# Editing a minibinder against a halobacterial thioredoxin

A tryptophan sits in a loop just ahead of the active-site cysteines of this thioredoxin from Halobacteria, and an 83-residue minibinder is modelled against it. Every structure and outcome here comes from computational prediction, and none has been tested by experiment.

Target sequence: MTVRLLDFHADWCGPCKTQDPILEELQEELGDAFELQKIDVDEQQDVANQYQVRSLPTLIVESDDGVVDRFVGVTQKEDLEDAISQAAAAA

Starting design: NKKHSRLSSEEFEYLKEESLEAILRQIRWAKRNGDLGQLPEYFSYWFKQFDDDEELEEFFYWALEHLPEEIREAFIEAYEEVA

Computed backbone of the complex, before any changes:
């Protein structure tokens, strides 16, 4: 069972730049617990549409069983840690 | 204090143009995808790139005239929250 964190972003998205160091810190602390997938909405519009992403950044925690949690806007490390733990437990 | 350093004229013009271009692209994306509610957060990020209050104020009034009429109220409100 793989836990994934999907980071929907764009080069022009200001708050996405605020989100990036939070994701780097999360990877340093929990890097073996999840896989980070960065999705550029200009390059992968179909994926953004599939997940109904309407605002950036949007962060989605999912497992092989589907979406576990969804966050719109800059999301703090604690919230992401909790969602990753929940996804791992639900597996 | 380091937060009061002004940019060179060339640096300031570049930051103004970069910030406005990003804001306009964010507005177009938000309109296309039907969620304008996140625009104030996008605007606030770019306002905060200006460390000097006079440079921020100059950017704000300059940029305001380049925005679609329907977006200007939200831009003003976001500025008031940062300034």
């Amino acid at each position: 069972m793989t836990v994934r964190l999907l980071d929907f972003h764009a080069d022009w998205c200001g708050p996405c730049k605020t989100q990036d160091p939070i994701l780097e810190e999360l990877q340093e602390e929990l890097g073996d617990a999840f896989e980070l997938q960065k999705i550029d909405v200009d390059e992968q519009q179909d994926v953004a549409n599939q997940y109904q992403v309407r605002s950036l950044p949007t962060l989605i925690v999912e497992s092989d069983d589907g979406v576990v949690d969804r966050f719109v806007g800059v999301t703090q490390k604690e919230d992401l840690e909790d969602a990753i733990s929940q996804a791992a437990a639900a597996a | 204090n380091k937060k009061h350093s002004r940019l060179s004229s060339e640096e300031f013009e570049y930051l103004k143009e970069e910030s406005l271009e990003a804001i306009l692209r964010q507005i177009r994306w938000a309109k296309r995808n039907g969620d304008l509610g996140q625009l104030p957060e996008y605007f606030s990020y770019w306002f905060k790139q200006f460390d000097d209050d006079e440079e921020l104020e100059e950017f704000f009034y300059w940029a305001l005239e380049h925005l679609p009429e329907e977006i200007r109220e939200a831009f003003i409100e976001a500025y008031e929250e940062v300034a």

The tryptophan is the target's W12. Binder helix 1 meets it through R25, Q26 and W29, and W29 also reaches the target's V41 and the loop from V53 to L56. Binder helix 2 runs along that loop and past the target's G14 and P15. Each mutant makes one edit to the running best, initially the starting design. Edited residues always belong to the binder.

## Helix 1 and the face around W12

Q26R replaces a glutamine that lies against the target's W12 and hydrogen-bonds to its backbone. Predicted binding is weaker. The model cannot place this mutant on the target with confidence, so its contacts are unknown. A longer, charged side chain may be hard to accommodate so near the tryptophan.

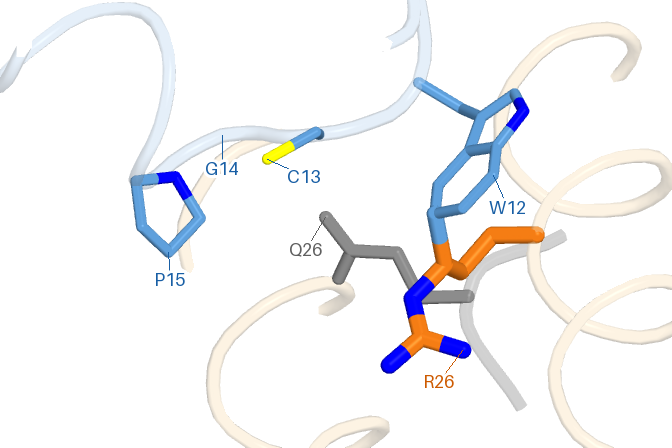
Q26R beside target W12, C13, G14 and P15, with the old side chain in gray, the new one in orange and target residues in blue. In every panel, a dashed line is a polar contact in that particular model; some don't hold up in repeat predictions, and the text doesn't count them.

R32M removes an arginine that only grazes the target's Q45. Predicted affinity is about the same, and the starting design stays. The methionine finds no lasting partner, and binder D35 loses contact with target R54. The arginine's charge seems to contribute little.

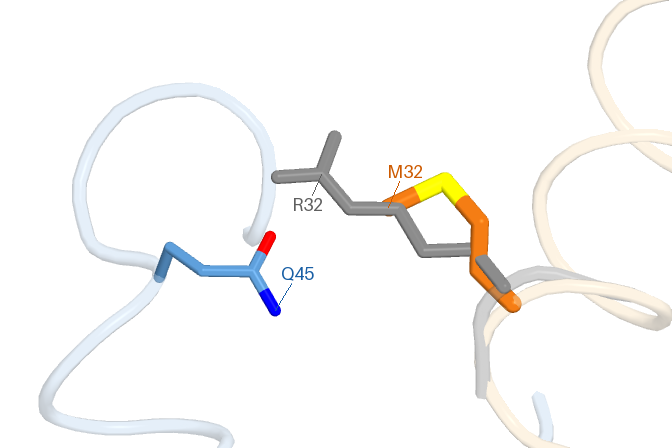
R32M near target Q45.

Q26S shortens the glutamine that rests on the target's W12 and bonds to its backbone. The mutant scores far above the starting design and becomes the running best. Serine still touches W12 but gives up the hydrogen bond, and binder W46 now bonds to the W12 backbone. Binder Y42 also reaches W12 and binder D35 meets target S55, while binder Y45 leaves target P15 and W46 leaves target G14. The smaller side chain probably lets the aromatics of helix 2 close in around the tryptophan.

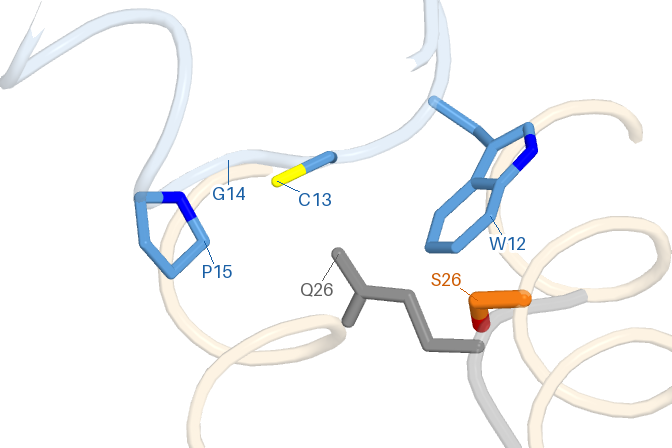
Q26S with target W12, C13, G14 and P15.

N33Q adds a methylene to an asparagine lying against the target's R54. The edit is computed to be unfavorable. Glutamine keeps that contact, and new ones appear elsewhere, including a salt bridge from binder R25 to target D11. However, binder D35 loses its hydrogen bond and packing with target S55, which suggests that the longer amide unsettles the fit along this loop.

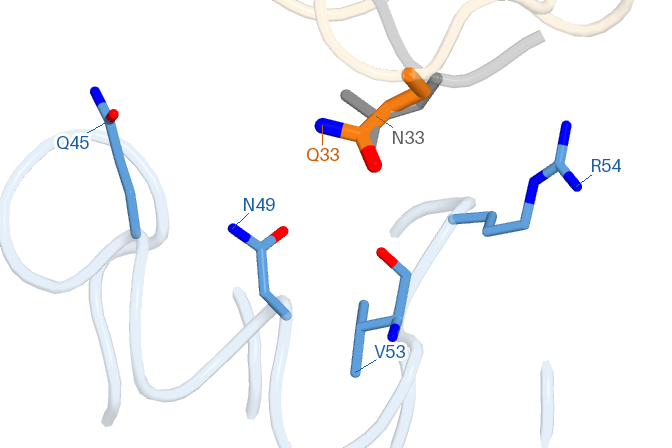
N33Q among target Q45, N49, V53 and R54.

R25L takes away an arginine that leans on the target's W12 and forms a salt bridge with its D42. Predicted affinity is far lower. Leucine still meets W12, and binder E41 picks up target P15, but the salt bridge is gone. Hydrophobic contact apparently cannot replace the charge pairing.

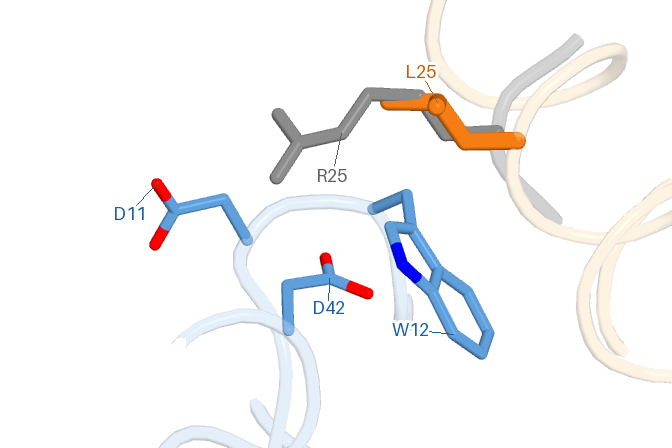
R25L with target D11, W12 and D42.

## Around target S55, D11 and G14

Q38V, on helix 2, replaces a glutamine that only brushes the target's S55. By the model, this mutant is much less likely to bind. Valine sits against S55 itself, but binder D35 loses its hydrogen bond and packing there, and binder Y42 no longer packs against target L56. A β-branched residue, which is also a poor helix former, may shift helix 2 enough to spoil its neighbors' contacts.

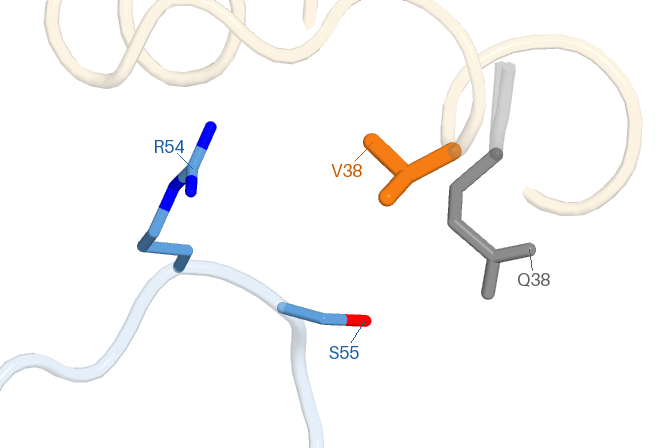
Q38V next to target R54 and S55.

A22K lengthens a helix 1 alanine that touches the target's W12. Predicted binding is stronger, and the mutant becomes the running best, now carrying K22 and S26. Lysine keeps the W12 contact and extends to target D11. Its hydrocarbon stem can lie along the ring, and its positive charge probably suits the nearby aspartates, although it forms no salt bridge in this model.

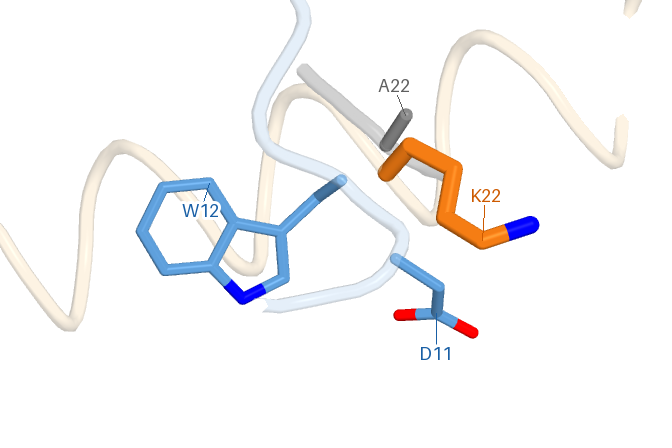
A22K with target D11 and W12.

Y45W enlarges a helix 2 tyrosine that rests against the target's G14 and K17. It scores far below the running best. The tryptophan retains those contacts and adds a hydrogen bond to the G14 backbone. Elsewhere, binder W29 loses target V53, and binder Y42 loses its packing with target C13 and L56. The larger ring may secure its own fit by levering the center of the interface out of place.

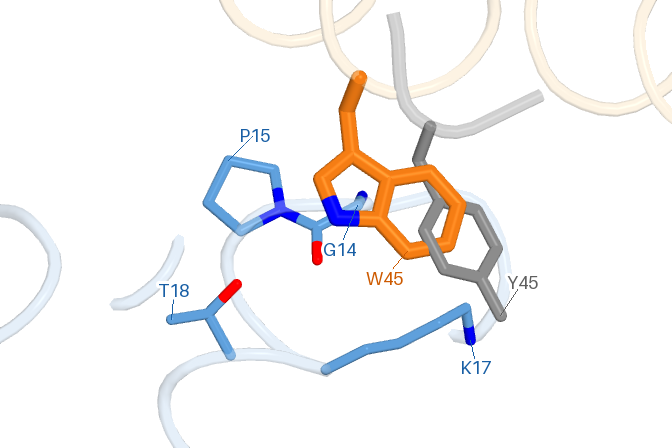
Y45W against target G14, P15, K17 and T18.

G34D changes a glycine in the loop between helices 1 and 2 that has no consistent contact with the target. Predicted affinity is essentially unchanged, and the edit is not kept. Aspartate finds no partner either, despite the nearby target R54, and binder W29 loses target S55. A complementary charge in the vicinity seems to offer little without an actual pairing.

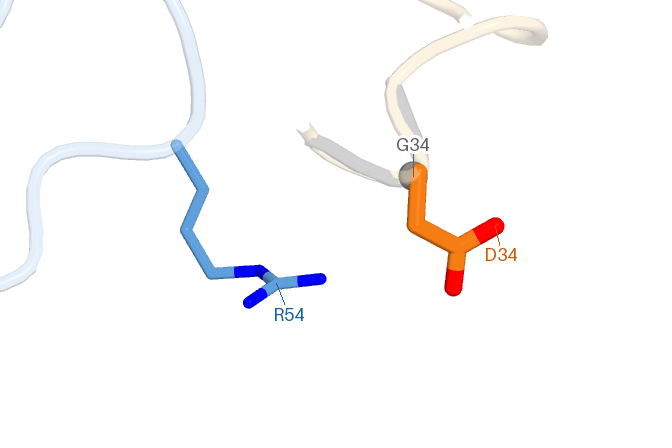
G34D near target R54.

## Helix 1, from W12 to Q45

S26W puts a bulky ring in place of the serine touching the target's W12. The edit is computed to be strongly unfavorable. No reliable binding arrangement emerges. If serine helps by leaving room around W12, a tryptophan would fill that room and obstruct the fit.

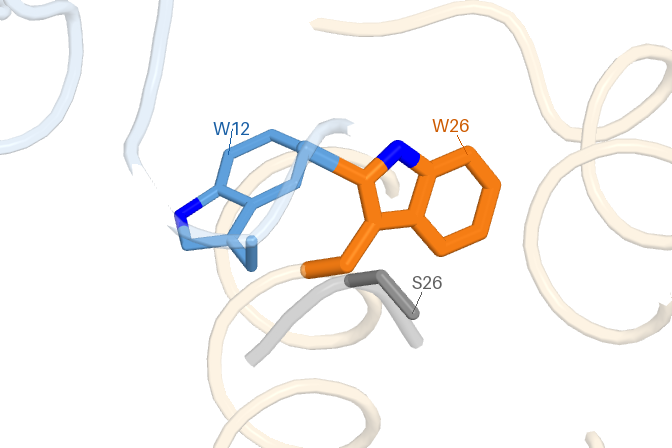
S26W beside target W12.

K22M swaps the lysine lying along the target's D11 and W12 for an uncharged side chain of similar reach. Predicted affinity is lower. Methionine touches the same residues, but binder N33 loses target R54 and binder D35 loses target S55, while binder Q38 and E41 gain contacts with target S55 and P15, respectively. Since the local packing survives, lysine's advantage probably owes something to its charge.

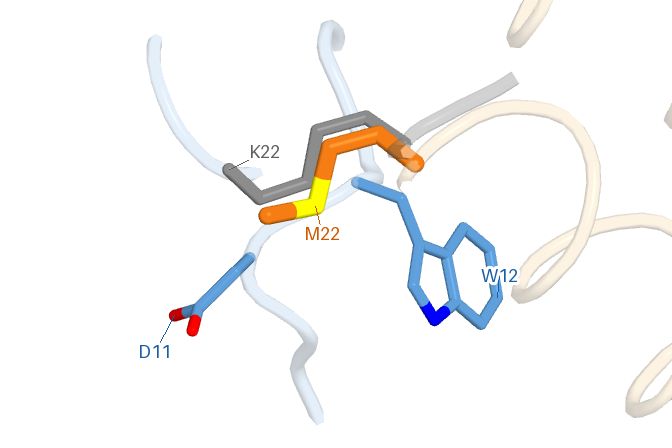
K22M with target D11 and W12.

R32Q replaces the arginine at the fringe of the target's Q45 with a neutral polar residue. The mutant scores level with the running best, which stays in place. Glutamine makes no persistent target contact, and the rest of the interface holds. As with methionine, the positive charge appears dispensable here.

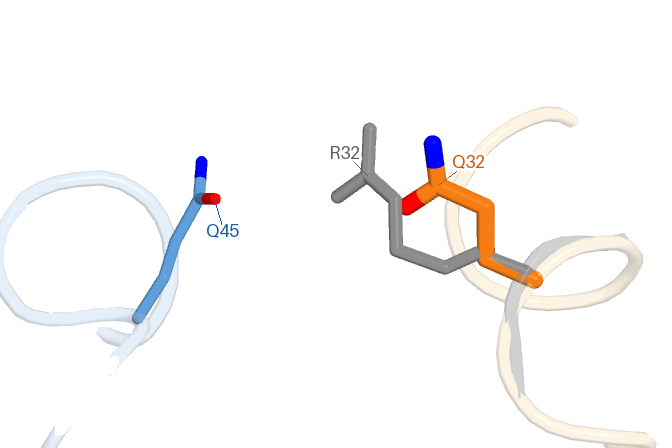
R32Q near target Q45.

## Helix 2 at the S55 loop

D35W replaces the aspartate that nestles against the target's S55 and hydrogen-bonds to it. Predicted binding is much weaker. The model settles on no dependable complex. Tryptophan cannot accept a hydrogen bond as a carboxylate does and is also far larger, so lost bonding, crowding or both could be responsible.

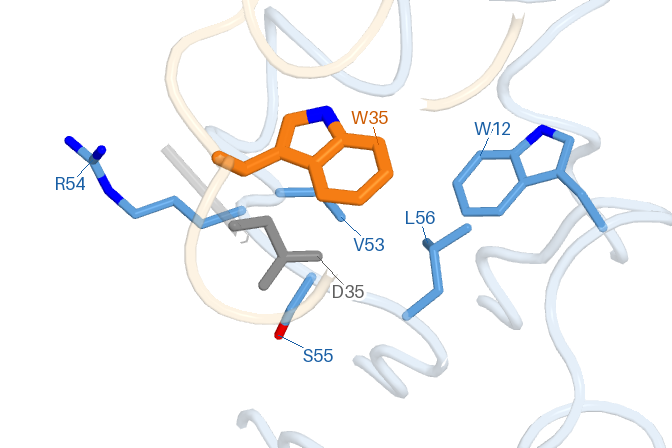
D35W with target W12, V53, R54, S55 and L56.

## Helix 1 along target D11, D42 and Q45

R25S shortens the arginine that, in the running best, lies against the target's W12 and forms salt bridges with its D11 and D42. The mutant is less likely to bind, by the model. Serine keeps only the W12 contact, and binder N33 and D35 let go of target R54 and S55. Binder K22 now forms a salt bridge with D11, which may partly offset the loss, but nothing replaces the pairing with D42.

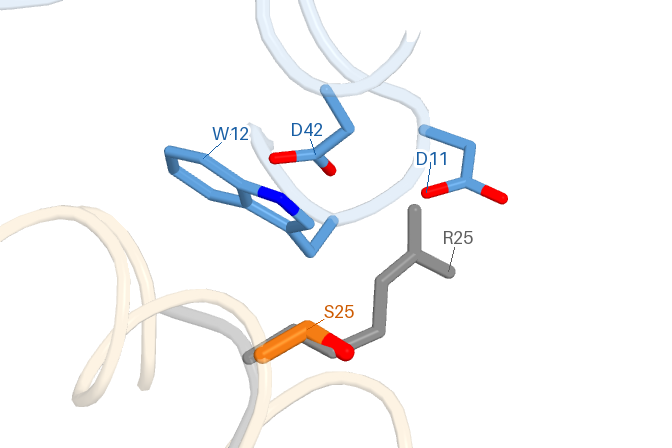
R25S with target D11, W12 and D42.

R25E reverses the charge of that arginine, which pairs with the target's D11 and D42 while resting on W12. Predicted affinity falls steeply. Glutamate still touches W12 but brings a negative charge close to D42, so repulsion probably adds to the cost of the missing salt bridges. Leucine, serine and glutamate all retain contact with W12 and all score below arginine, which points to the positive charge as the key feature.

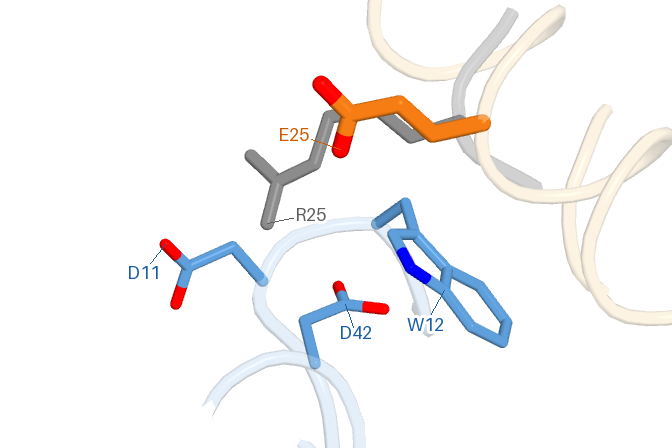
R25E with target D11, W12 and D42.

S26D places a carboxylate where serine touches the target's W12. This mutant scores far below the running best. Its position on the target is too uncertain for contacts to be read. Aspartate is fairly small, so size alone is an unlikely explanation, and burying a charge beside the tryptophan may be the larger cost. Taken with arginine, tryptophan and glutamine, this suggests that the position suits a residue both small and neutral.

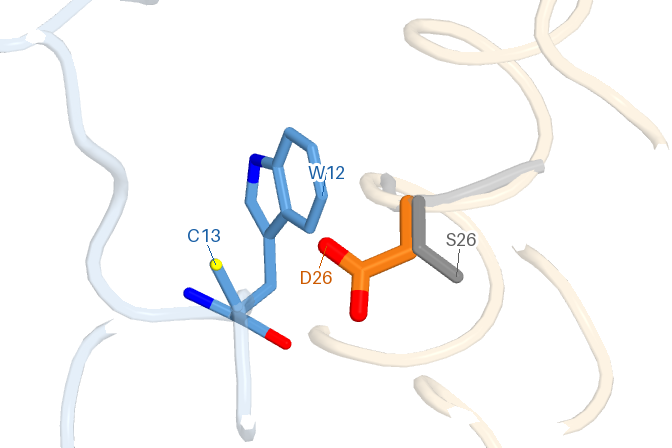
S26D, laid onto the earlier design's pose, with target W12 and C13.

R32L puts a branched hydrophobic residue in place of the arginine that skims the target's Q45. The edit is computed to be highly unfavorable. Leucine has no regular target contact, binder N33 loses target R54, and binder Q38 gains target S55. These modest shifts do not explain so large a drop, especially as methionine and glutamine are tolerated here.

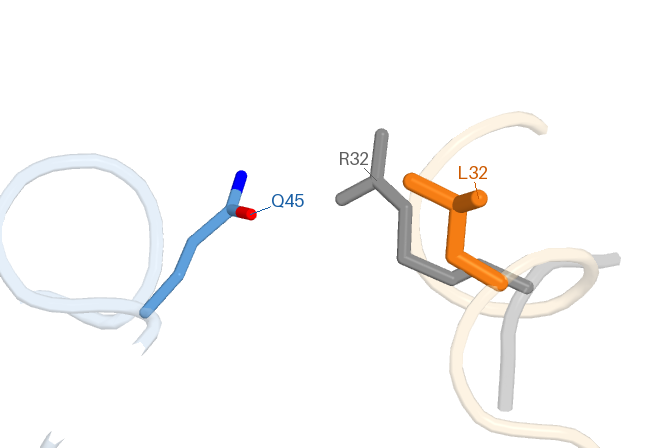
R32L near target Q45.

## The final design

The overall best carries Q26S and A22K. It scores far above the starting design, and its interface is predicted with confidence.

Final design: NKKHSRLSSEEFEYLKEESLEKILRSIRWAKRNGDLGQLPEYFSYWFKQFDDDEELEEFFYWALEHLPEEIREAFIEAYEEVA

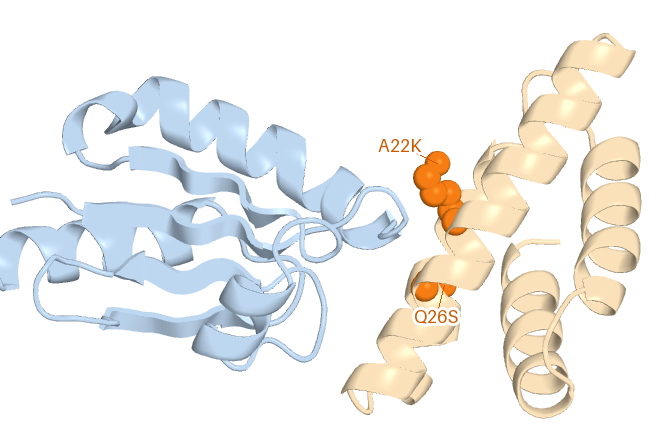
The whole final complex, with the target in pale blue, the binder in pale orange and the side chains that differ from the start as orange spheres.

## What this target wants from a binder

The predictions favor surrounding the target's W12 with binder K22, R25, S26, W29, Y42 and W46. Position 26 does best with a small, neutral side chain, apparently leaving space for Y42 to reach the tryptophan and W46 to bond to its backbone. Bulk or charge there is computed to be harmful. Beside target D11 and D42, the model prefers long, positive side chains: arginine at binder position 25 for the salt bridges, and lysine at 22.

Binder W29 and Y42 link W12 to the target's V53–L56 loop, with Y42 hydrogen-bonding to the L56 backbone, though neither was itself edited. Along that loop, the predictions favor keeping the short polar binder residues N33 and D35, which meet target R54 and S55, and glutamine over valine at binder position 38. Against target G14 and K17, tyrosine at binder position 45 is preferred to the larger tryptophan.

At the edge, binder position 34 tolerates aspartate, and 32 tolerates methionine or glutamine but not leucine, with no predicted gain from any of them. Above all, the predictions argue against crowding W12, placing a negative charge near target D42, or gaining a local contact at the expense of the surrounding fit.